Student: An aspartate on one of the target's helices catches my eye, because an arginine of the starting nanobody is modelled in a salt bridge with it. The target is a bacterial methylated-DNA–protein-cysteine methyltransferase, a repair protein that moves alkyl groups from damaged DNA onto its own cysteine.
Target sequence: MKFLTTPDYVRFTTPLGPMLAAATDQGICGLWFDGQRHQPDMAAWKQAPQHPLLQQTADFMDAYFAGGKLAFTLPLDLAGGTPFQQAVWQALLQIPPGATTSYGALSHSLGRPSAVRAVAGAVGRNPVSVLVPCHRVLGMDGSLTGYAGGLERKTALLQLEGVRV
Starting nanobody: QVQLVESGGGSVQAGGSLRLSCAASGYIDSDGAIAWFRQAPGKGDERVAVIRLRGGSTNYADSVKGRFTISQDNAKNTVYLQMNSLKPEDTALYYCASLGVDEDLKPKLNWGQGTQVTVSS

The predicted pose of the binder on its target:
Amino acid sequence: MKFLTTPDYVRFTTPLGPMLAAATDQGICGLWFDGQRHQPDMAAWKQAPQHPLLQQTADFMDAYFAGGKLAFTLPLDLAGGTPFQQAVWQALLQIPPGATTSYGALSHSLGRPSAVRAVAGAVGRNPVSVLVPCHRVLGMDGSLTGYAGGLERKTALLQLEGVRV
Amino acid sequence: QVQLVESGGGSVQAGGSLRLSCAASGYIDSDGAIAWFRQAPGKGDERVAVIRLRGGSTNYADSVKGRFTISQDNAKNTVYLQMNSLKPEDTALYYCASLGVDEDLKPKLNWGQGTQVTVSS
Repeated sequence: MKFLTTPDYVRFTTPLGPMLAAATDQGICGLWFDGQRHQPDMAAWKQAPQHPLLQQTADFMDAYFAGGKLAFTLPLDLAGGTPFQQAVWQALLQIPPGATTSYGALSHSLGRPSAVRAVAGAVGRNPVSVLVPCHRVLGMDGSLTGYAGGLERKTALLQLEGVRV
Repeated sequence: QVQLVESGGGSVQAGGSLRLSCAASGYIDSDGAIAWFRQAPGKGDERVAVIRLRGGSTNYADSVKGRFTISQDNAKNTVYLQMNSLKPEDTALYYCASLGVDEDLKPKLNWGQGTQVTVSS
């Protein structure tokens, strides 16, 4: 994950632990649970608690954890990913709350049916947890398989969305 | 670790009311949420209502909006589901779940055993 400009960020609490949201001038470029795998080095980033887009993101997450069905319409900046990663993350955005898919089905939808391992790698490196819904991707047998934020969080997110796993 | 105990279920005629309680014991994450779910015979789980413990934000399934109210009593670590204008379609096992972190800041999802609600026509 490469950030072309230094992001601004904010921290906030959620029922599943503290989170950090990050933005560039192009949109939300990151959303991570504290201690999540693949979280980048933030040493040069600027804390911006009054940044309007970051506040809107924290507000959306509060409504999400209260069970709201609000559509997320805020801009995302996924340009830090490779072209392949960006294609995978864009495909994830098509999975609505309450629905799931498999790694194989996702690979087929991308025209890459033989690239399931590479697709799974890109899914796991999703920089915008929850909003880019990598938690909605399961194994073919319905198993959770993995989640960068941990399987307890993946279970909780799915159940909040009405999916029993 | 959190333990959740539901109470207040029972049988009631259509149009009646019931109040369910979800009593939480053990460590309670004040930044967490509690949700009510129901499972009708032969159907999957439906999330009925959610409350954020900090701030009290709530949300409801469309099927119960205007009839059910979720609330909390922070002093008693108890969340309530007031169910008014009950319909036979509301017949289900009702149970609560908590979302939060434990004392080690690890995320936990805990479930109660449930309380049966039966609504006769």
What surrounds that aspartate?

Tutor: It is Asp62, counting sequentially along the chain, as we do for both proteins. The same stretch of target offers Asp59, Phe65 and Ala66. Elsewhere in the site are a loop with Pro15 and Leu16, and a helix with Ala156, Gln159 and Leu160. The binder's Arg52, in CDR2, pairs with Asp62, while its Leu99, in CDR3, sits against Leu16 and Ala156. Structures and binding effects alike come from a computer model's view of the interface; nothing here was measured.

Student: Take that arginine first. What does R52K + L99G do?

Tutor: Predicted binding is reduced, so the starting design remains the current lead. Arg52 also lies against Pro15, Phe65 and Ala66. With both substitutions the model no longer places the binder reliably, so no new contacts can be read. Lysine keeps the positive charge, but glycine removes Leu99's hydrophobic side chain, which may contribute; the pair cannot be separated.

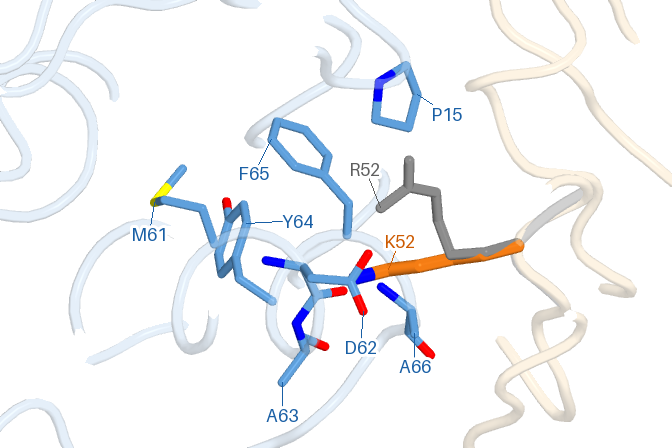
R52K laid onto the earlier design's pose near the target's Asp62, Phe65 and Ala66, with the old side chain gray, the new one orange and the target blue. In every panel, a dashed line is a polar contact in that particular model; the discussion ignores those that don't recur across predictions.

Student: And R52G + G100K, which touches CDR2 and CDR3?

Tutor: This variant also has reduced predicted binding, and the lead stays put. Before the change, Gly100 makes a backbone-to-backbone hydrogen bond with the target's Pro15, and Arg52 holds Asp62. Afterwards the pose is too uncertain to interpret. Glycine has no side chain with which to replace the arginine's charge, a likely part of the problem, though G100K may matter too.

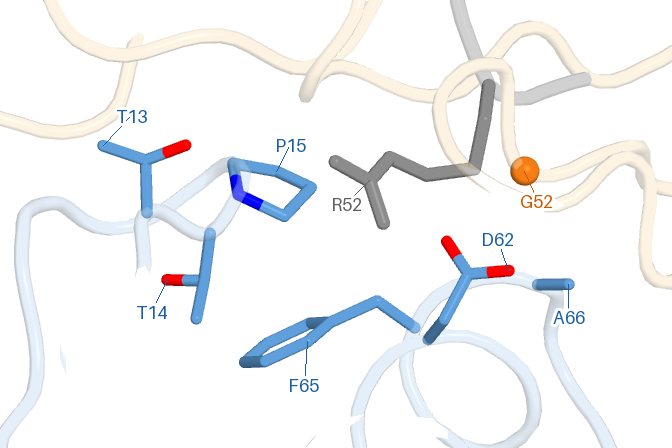
Close-up of R52G near the target's Pro15, Asp62, Phe65 and Ala66.

Student: What about L99P + K108R, both in CDR3?

Tutor: Reduced again, by prediction, and not carried forward. Leu99 rests on the target's Leu16 and Ala156, whereas Lys108 only grazes Glu152. No dependable pose emerges for the pair. Proline is more rigid than leucine and may not suit this spot, but that is an inference, and K108R came with it.

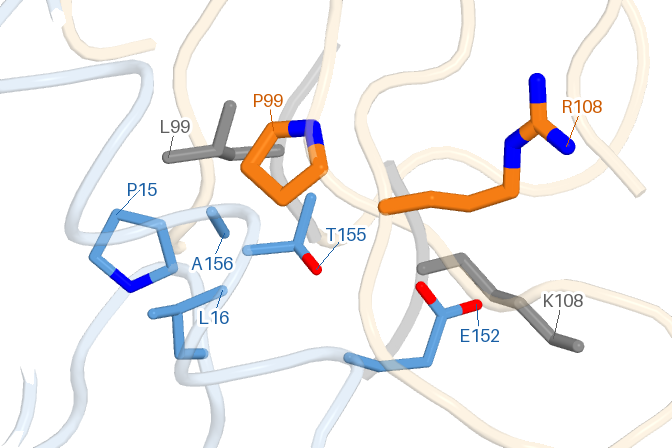
L99P and K108R laid onto the earlier design's pose, near the target's Leu16, Glu152 and Ala156.

Student: Now two CDR2 positions: R54K + S57R. Arg54 has no steady contact, and Ser57 just brushes Asp62 and Ala66.

Tutor: Predicted binding is improved, and both substitutions enter the current lead. Arg57 now forms salt bridges with the target's Asp59 and Asp62 and lies along Asp62, Ala63 and Ala66. Lys54 makes only slight contact with Thr13 and Asp62. Elsewhere, Asp31 gains a hydrogen bond to Thr13, while Ala33, Val50 and Asn59 each lose a contact. The new positive charge beside two acidic residues probably helps, although the substitutions were not tested apart.

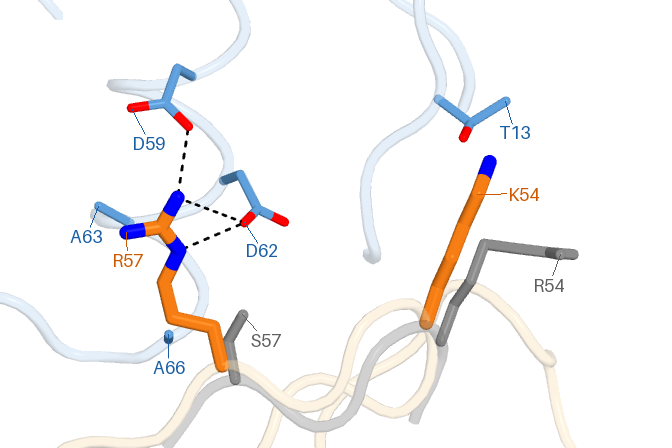
Close-up of S57R and R54K near the target's Thr13, Asp59, Asp62 and Ala66.

Student: With that lead, what happens on D31E + L99A?

Tutor: Predicted binding falls sharply, so neither change is kept. In the lead, Asp31 of CDR1 hydrogen-bonds to Thr13, and Leu99 touches Pro15, Leu16 and Ala156. The variant's pose cannot be trusted. Alanine offers much less hydrophobic surface than leucine, one plausible reason, but this pair alone cannot clear D31E.

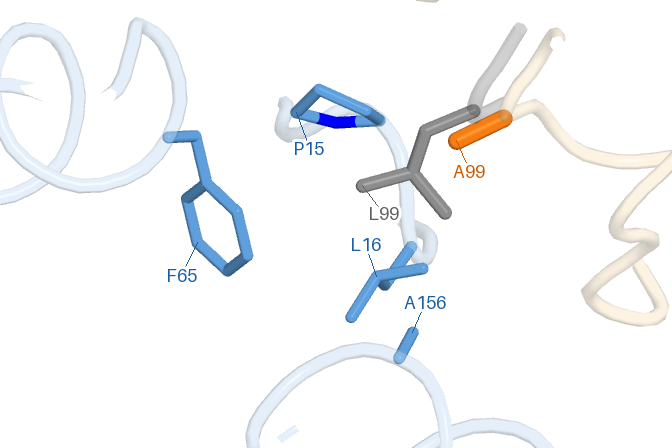
Close-up of L99A near the target's Pro15, Leu16, Phe65 and Ala156.

Student: Then try D31E beside a different partner, G32A, also in CDR1.

Tutor: This time predicted binding is improved, and D31E and G32A are both carried forward. Glu31 keeps the hydrogen bond and packing at the target's Thr13, and residue 32 still only skims Pro15. The local contacts therefore don't explain the gain. Further away, Val50 regains Gly67, Leu109 adds Thr155 and Trp111 meets Gln159, while Leu99 gives up Pro15.

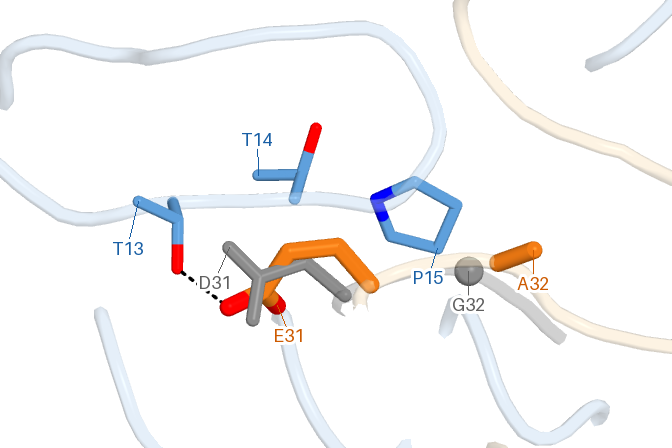
Close-up of D31E and G32A near the target's Thr13, Thr14 and Pro15.

Student: Does V101T + K108R change the CDR3 contacts?

Tutor: Yes, and predicted binding is reduced; the lead is unchanged. Val101 starts with a backbone-to-backbone hydrogen bond to Pro15 and packing against Leu16. Thr101 keeps the packing but not the hydrogen bond, and Arg108 gains only a glancing contact with Glu152. Losing the bond to Pro15 may account for some of the drop.

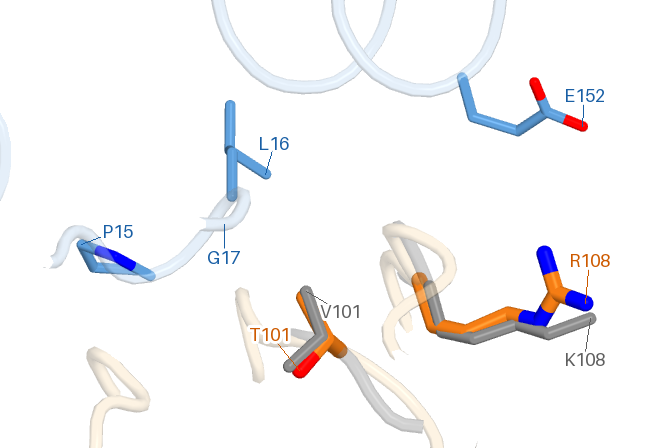
Close-up of V101T and K108R near the target's Pro15, Leu16 and Glu152.

Student: Next, aromatic side chains in CDR1 and CDR2: E31F + R57Y.

Tutor: Much reduced, the model predicts, and the lead holds. Glu31 had its hydrogen bond to Thr13, and Arg57 its salt bridges to Asp59 and Asp62. Phenylalanine and tyrosine carry no charge to stand in for either, which may be why no credible pose results. Which substitution does more harm is unresolved.

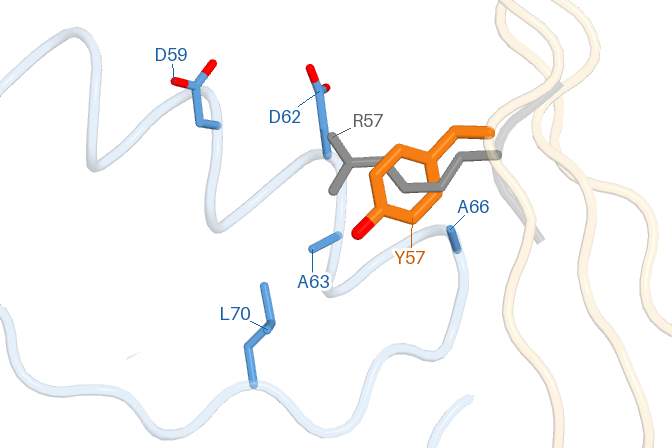
Close-up of R57Y near the target's Asp59, Asp62, Ala63 and Ala66.

Student: How about V101F + L109P in CDR3?

Tutor: There is a large drop in predicted binding, and both are set aside. Val101 was in contact with Pro15 and Leu16, and Leu109 with Thr155 and Ala156. The new arrangement is not predicted with any confidence. A bulky ring at 101 or a rigid proline at 109 could each disturb the loop, but the contacts can't tell us which.

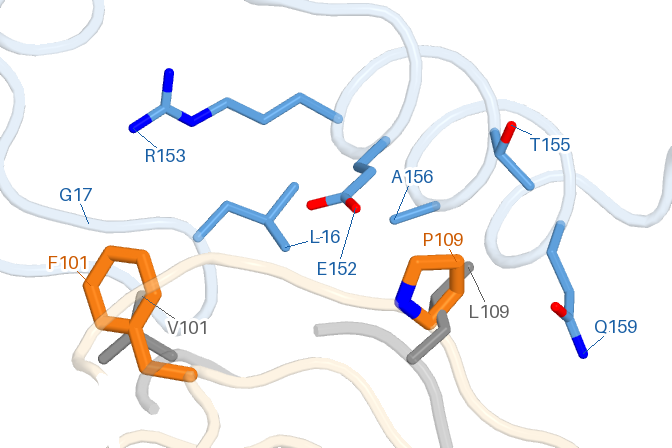
Close-up of V101F and L109P near the target's Leu16, Thr155, Ala156 and Gln159.

Student: Position 109 could instead take a ring: I34M + L109F. Ile34 is in CDR1, without a steady target contact.

Tutor: Predicted binding is improved, and the pair joins the lead. Phe109 keeps Ala156 and exchanges Thr155 for Gln159. Leu99 also gains contacts with Pro15 and Phe65. Met34 still has no steady contact. The larger hydrophobic side chain at 109 may help, though a contribution from I34M can't be excluded.

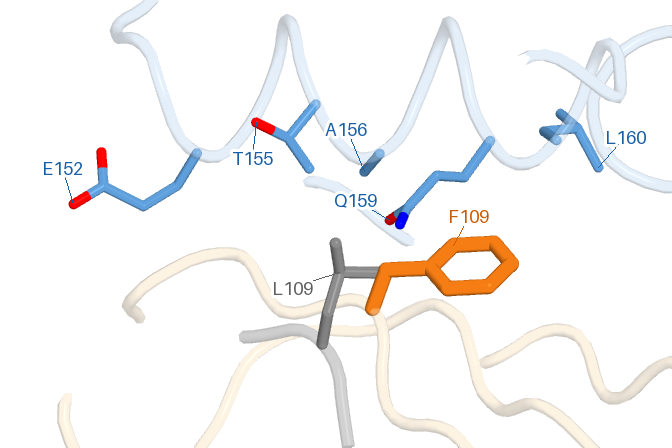
Close-up of L109F near the target's Thr155, Ala156, Gln159 and Leu160.

Student: If a larger side chain is tolerated there, what of E31I + L99F?

Tutor: Predicted binding is strongly reduced, and the lead stands. Leu99 now touches Pro15, Leu16, Phe65, Ala156 and Leu160, while Glu31 remains bonded to Thr13. With the substitutions, the model settles on no clear pose. Isoleucine cannot make glutamate's side-chain hydrogen bond, and phenylalanine may be too big for leucine's place; either could be involved.

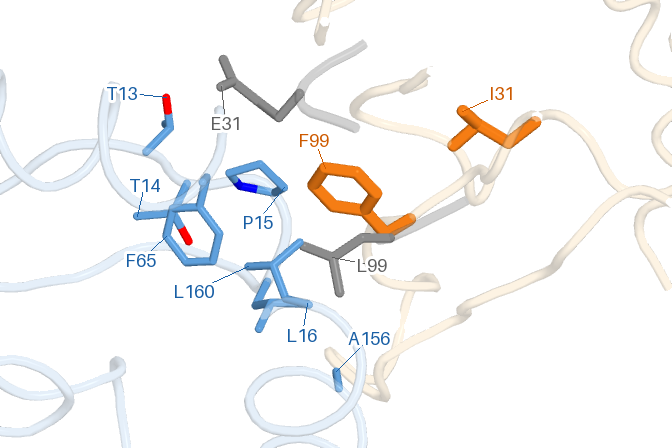
Close-up of L99F and E31I near the target's Thr13, Pro15, Leu16, Phe65 and Ala156.

Student: Arginine and lysine are both positive. Is R57K + P107T a gentle change?

Tutor: Not by prediction: binding is greatly reduced, and neither is adopted. Lys57 still lies against Asp62, Ala63 and Ala66, but the salt bridges to Asp59 and Asp62 disappear, as does the side chain's hydrogen bond to Asp59's backbone. Thr107 keeps Pro107's contacts with Glu152 and Arg153. The lost charge pairing is the likelier explanation, without being proven.

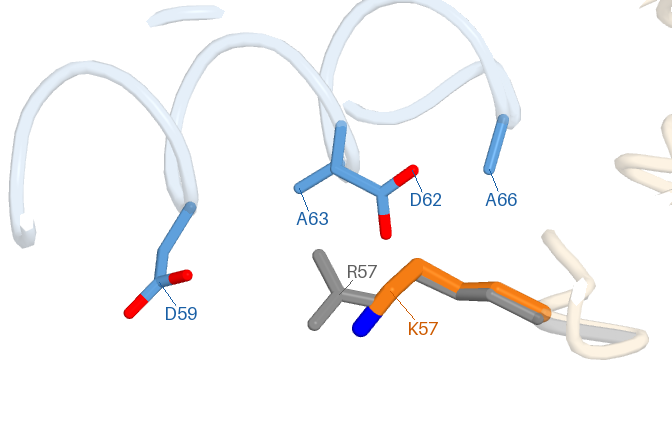
Close-up of R57K near the target's Asp59, Asp62, Ala63 and Ala66.

Student: What follows from V50L + F109S, one in CDR2 and one in CDR3?

Tutor: A large predicted loss of binding, so the lead is retained. Val50 had been against Ala66 and Gly67, and Phe109 against Ala156 and Gln159. Neither new side chain can be placed with confidence. Serine is small and polar, a poor substitute for a hydrophobic ring, though V50L may share the blame.

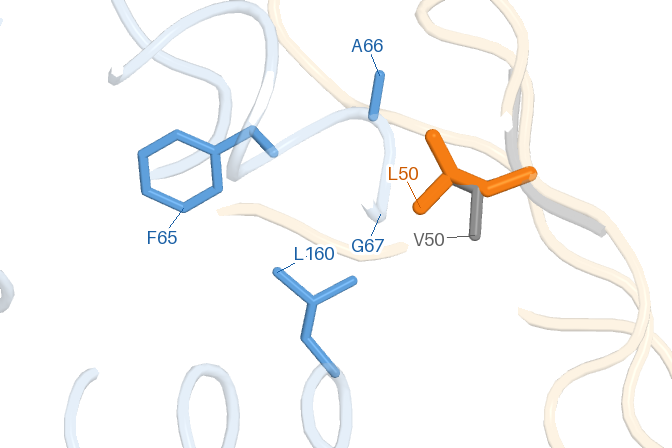
V50L laid onto the earlier design's pose near the target's Phe65, Ala66, Gly67 and Leu160.

Student: And N59H + G100F? Asn59, in CDR2, sits on Gly67 and Gly68.

Tutor: Predicted binding is far lower, and both are dropped. Curiously, His59 keeps those contacts and adds a side-chain hydrogen bond to Gly67's backbone. Phe100 merely brushes Pro15, and Leu99 loses Leu160. These small shifts don't explain so large a fall.

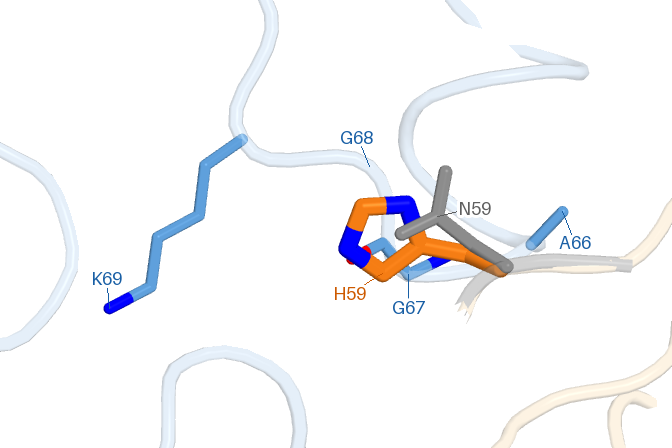
Close-up of N59H near the target's Ala66, Gly67 and Gly68.

Student: Back to CDR3 with K108R + F109M.

Tutor: Predicted binding is improved, and both become part of the lead. Met109 retains Gln159 and exchanges Ala156 for Leu160. Arg108 lightly touches Leu16 and Ala156, and Pro107 gains Leu16, while Tyr95 loses a hydrogen bond to Arg164. Methionine's flexible hydrophobic chain may suit this surface, but the two effects are not separated.

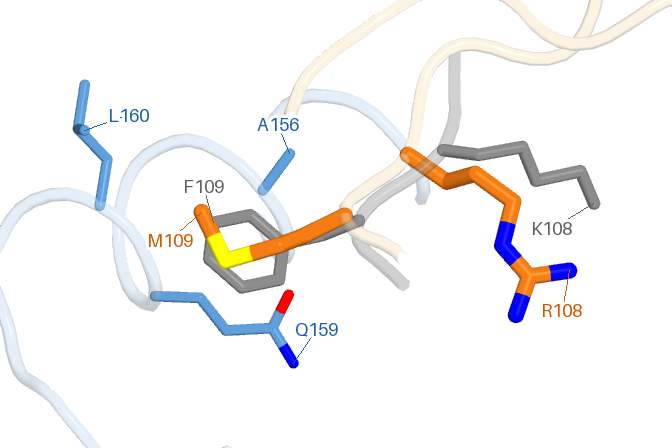
Close-up of F109M and K108R near the target's Ala156, Gln159 and Leu160.

Student: Finally for these two positions, R57A + R108D?

Tutor: Predicted binding is much reduced, and the lead is kept. Ala57 barely meets Ala66, so both salt bridges and most of the packing vanish; Asp108 has no steady contact. Met109 swaps Leu160 for Ala156, Leu99 also leaves Leu160, and Pro107 leaves Leu16. Losing the arginine's charge at 57 is a probable cause, with R108D a possible contributor.

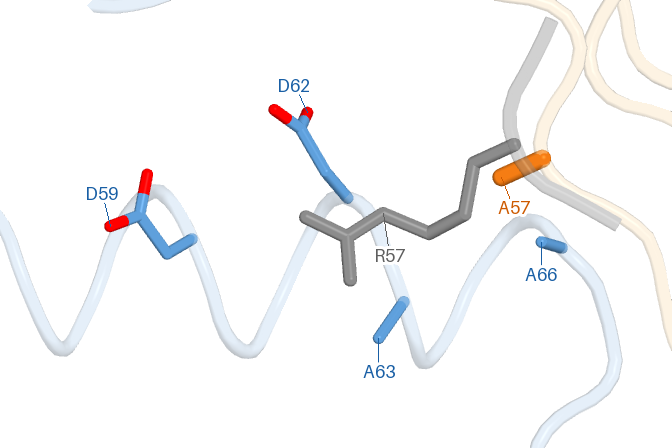
Close-up of R57A near the target's Asp59, Asp62, Ala63 and Ala66.

Student: So which design is best overall?

Tutor: The lead from K108R + F109M, whose predicted binding is far better than the start's. It carries D31E + G32A + I34M + R54K + S57R + K108R + L109M.
Best design: QVQLVESGGGSVQAGGSLRLSCAASGYIDSEAAMAWFRQAPGKGDERVAVIRLKGGRTNYADSVKGRFTISQDNAKNTVYLQMNSLKPEDTALYYCASLGVDEDLKPRMNWGQGTQVTVSS

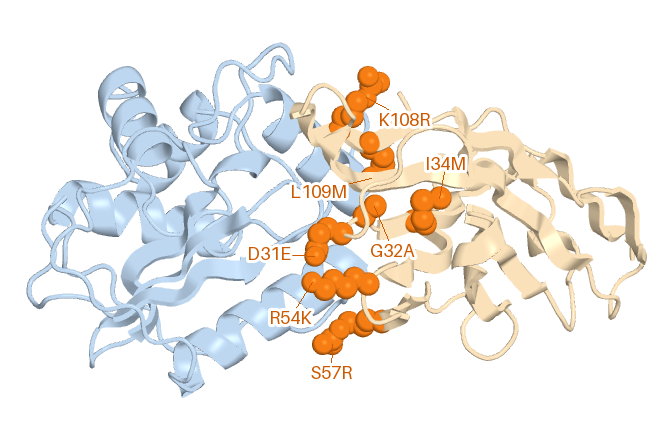
The whole final complex, with the target pale blue, the binder pale orange and the side chains that differ from the start as orange spheres.

Student: What does this target want from a binder?

Tutor: The predictions favor arginine at 57 facing Asp59 and Asp62: lysine, tyrosine and alanine there all came in much weaker pairs. Arginine at 52 also pairs with Asp62, and neither pair that replaced it did well. At 99, keep leucine against Pro15, Leu16, Phe65, Ala156 and Leu160; glycine, proline, alanine and phenylalanine all appeared in losing pairs. Position 31 favors an acidic side chain at Thr13 over phenylalanine or isoleucine. At 109, a flexible or aromatic hydrophobic residue suits Gln159 and its neighbors, while proline and serine are best avoided. Valine at 101 and glycine at 100 also look worth keeping. K108R is ambiguous, having appeared in both weaker and stronger pairs. Asp45, which pairs with the target's Arg164, and Arg47, which bonds to the backbone of Gly67 and Leu160, were never varied, so their importance is only suggested by contacts. Because every substitution was tested in a pair, these remain leanings, and whether any of these designs really binds is unknown.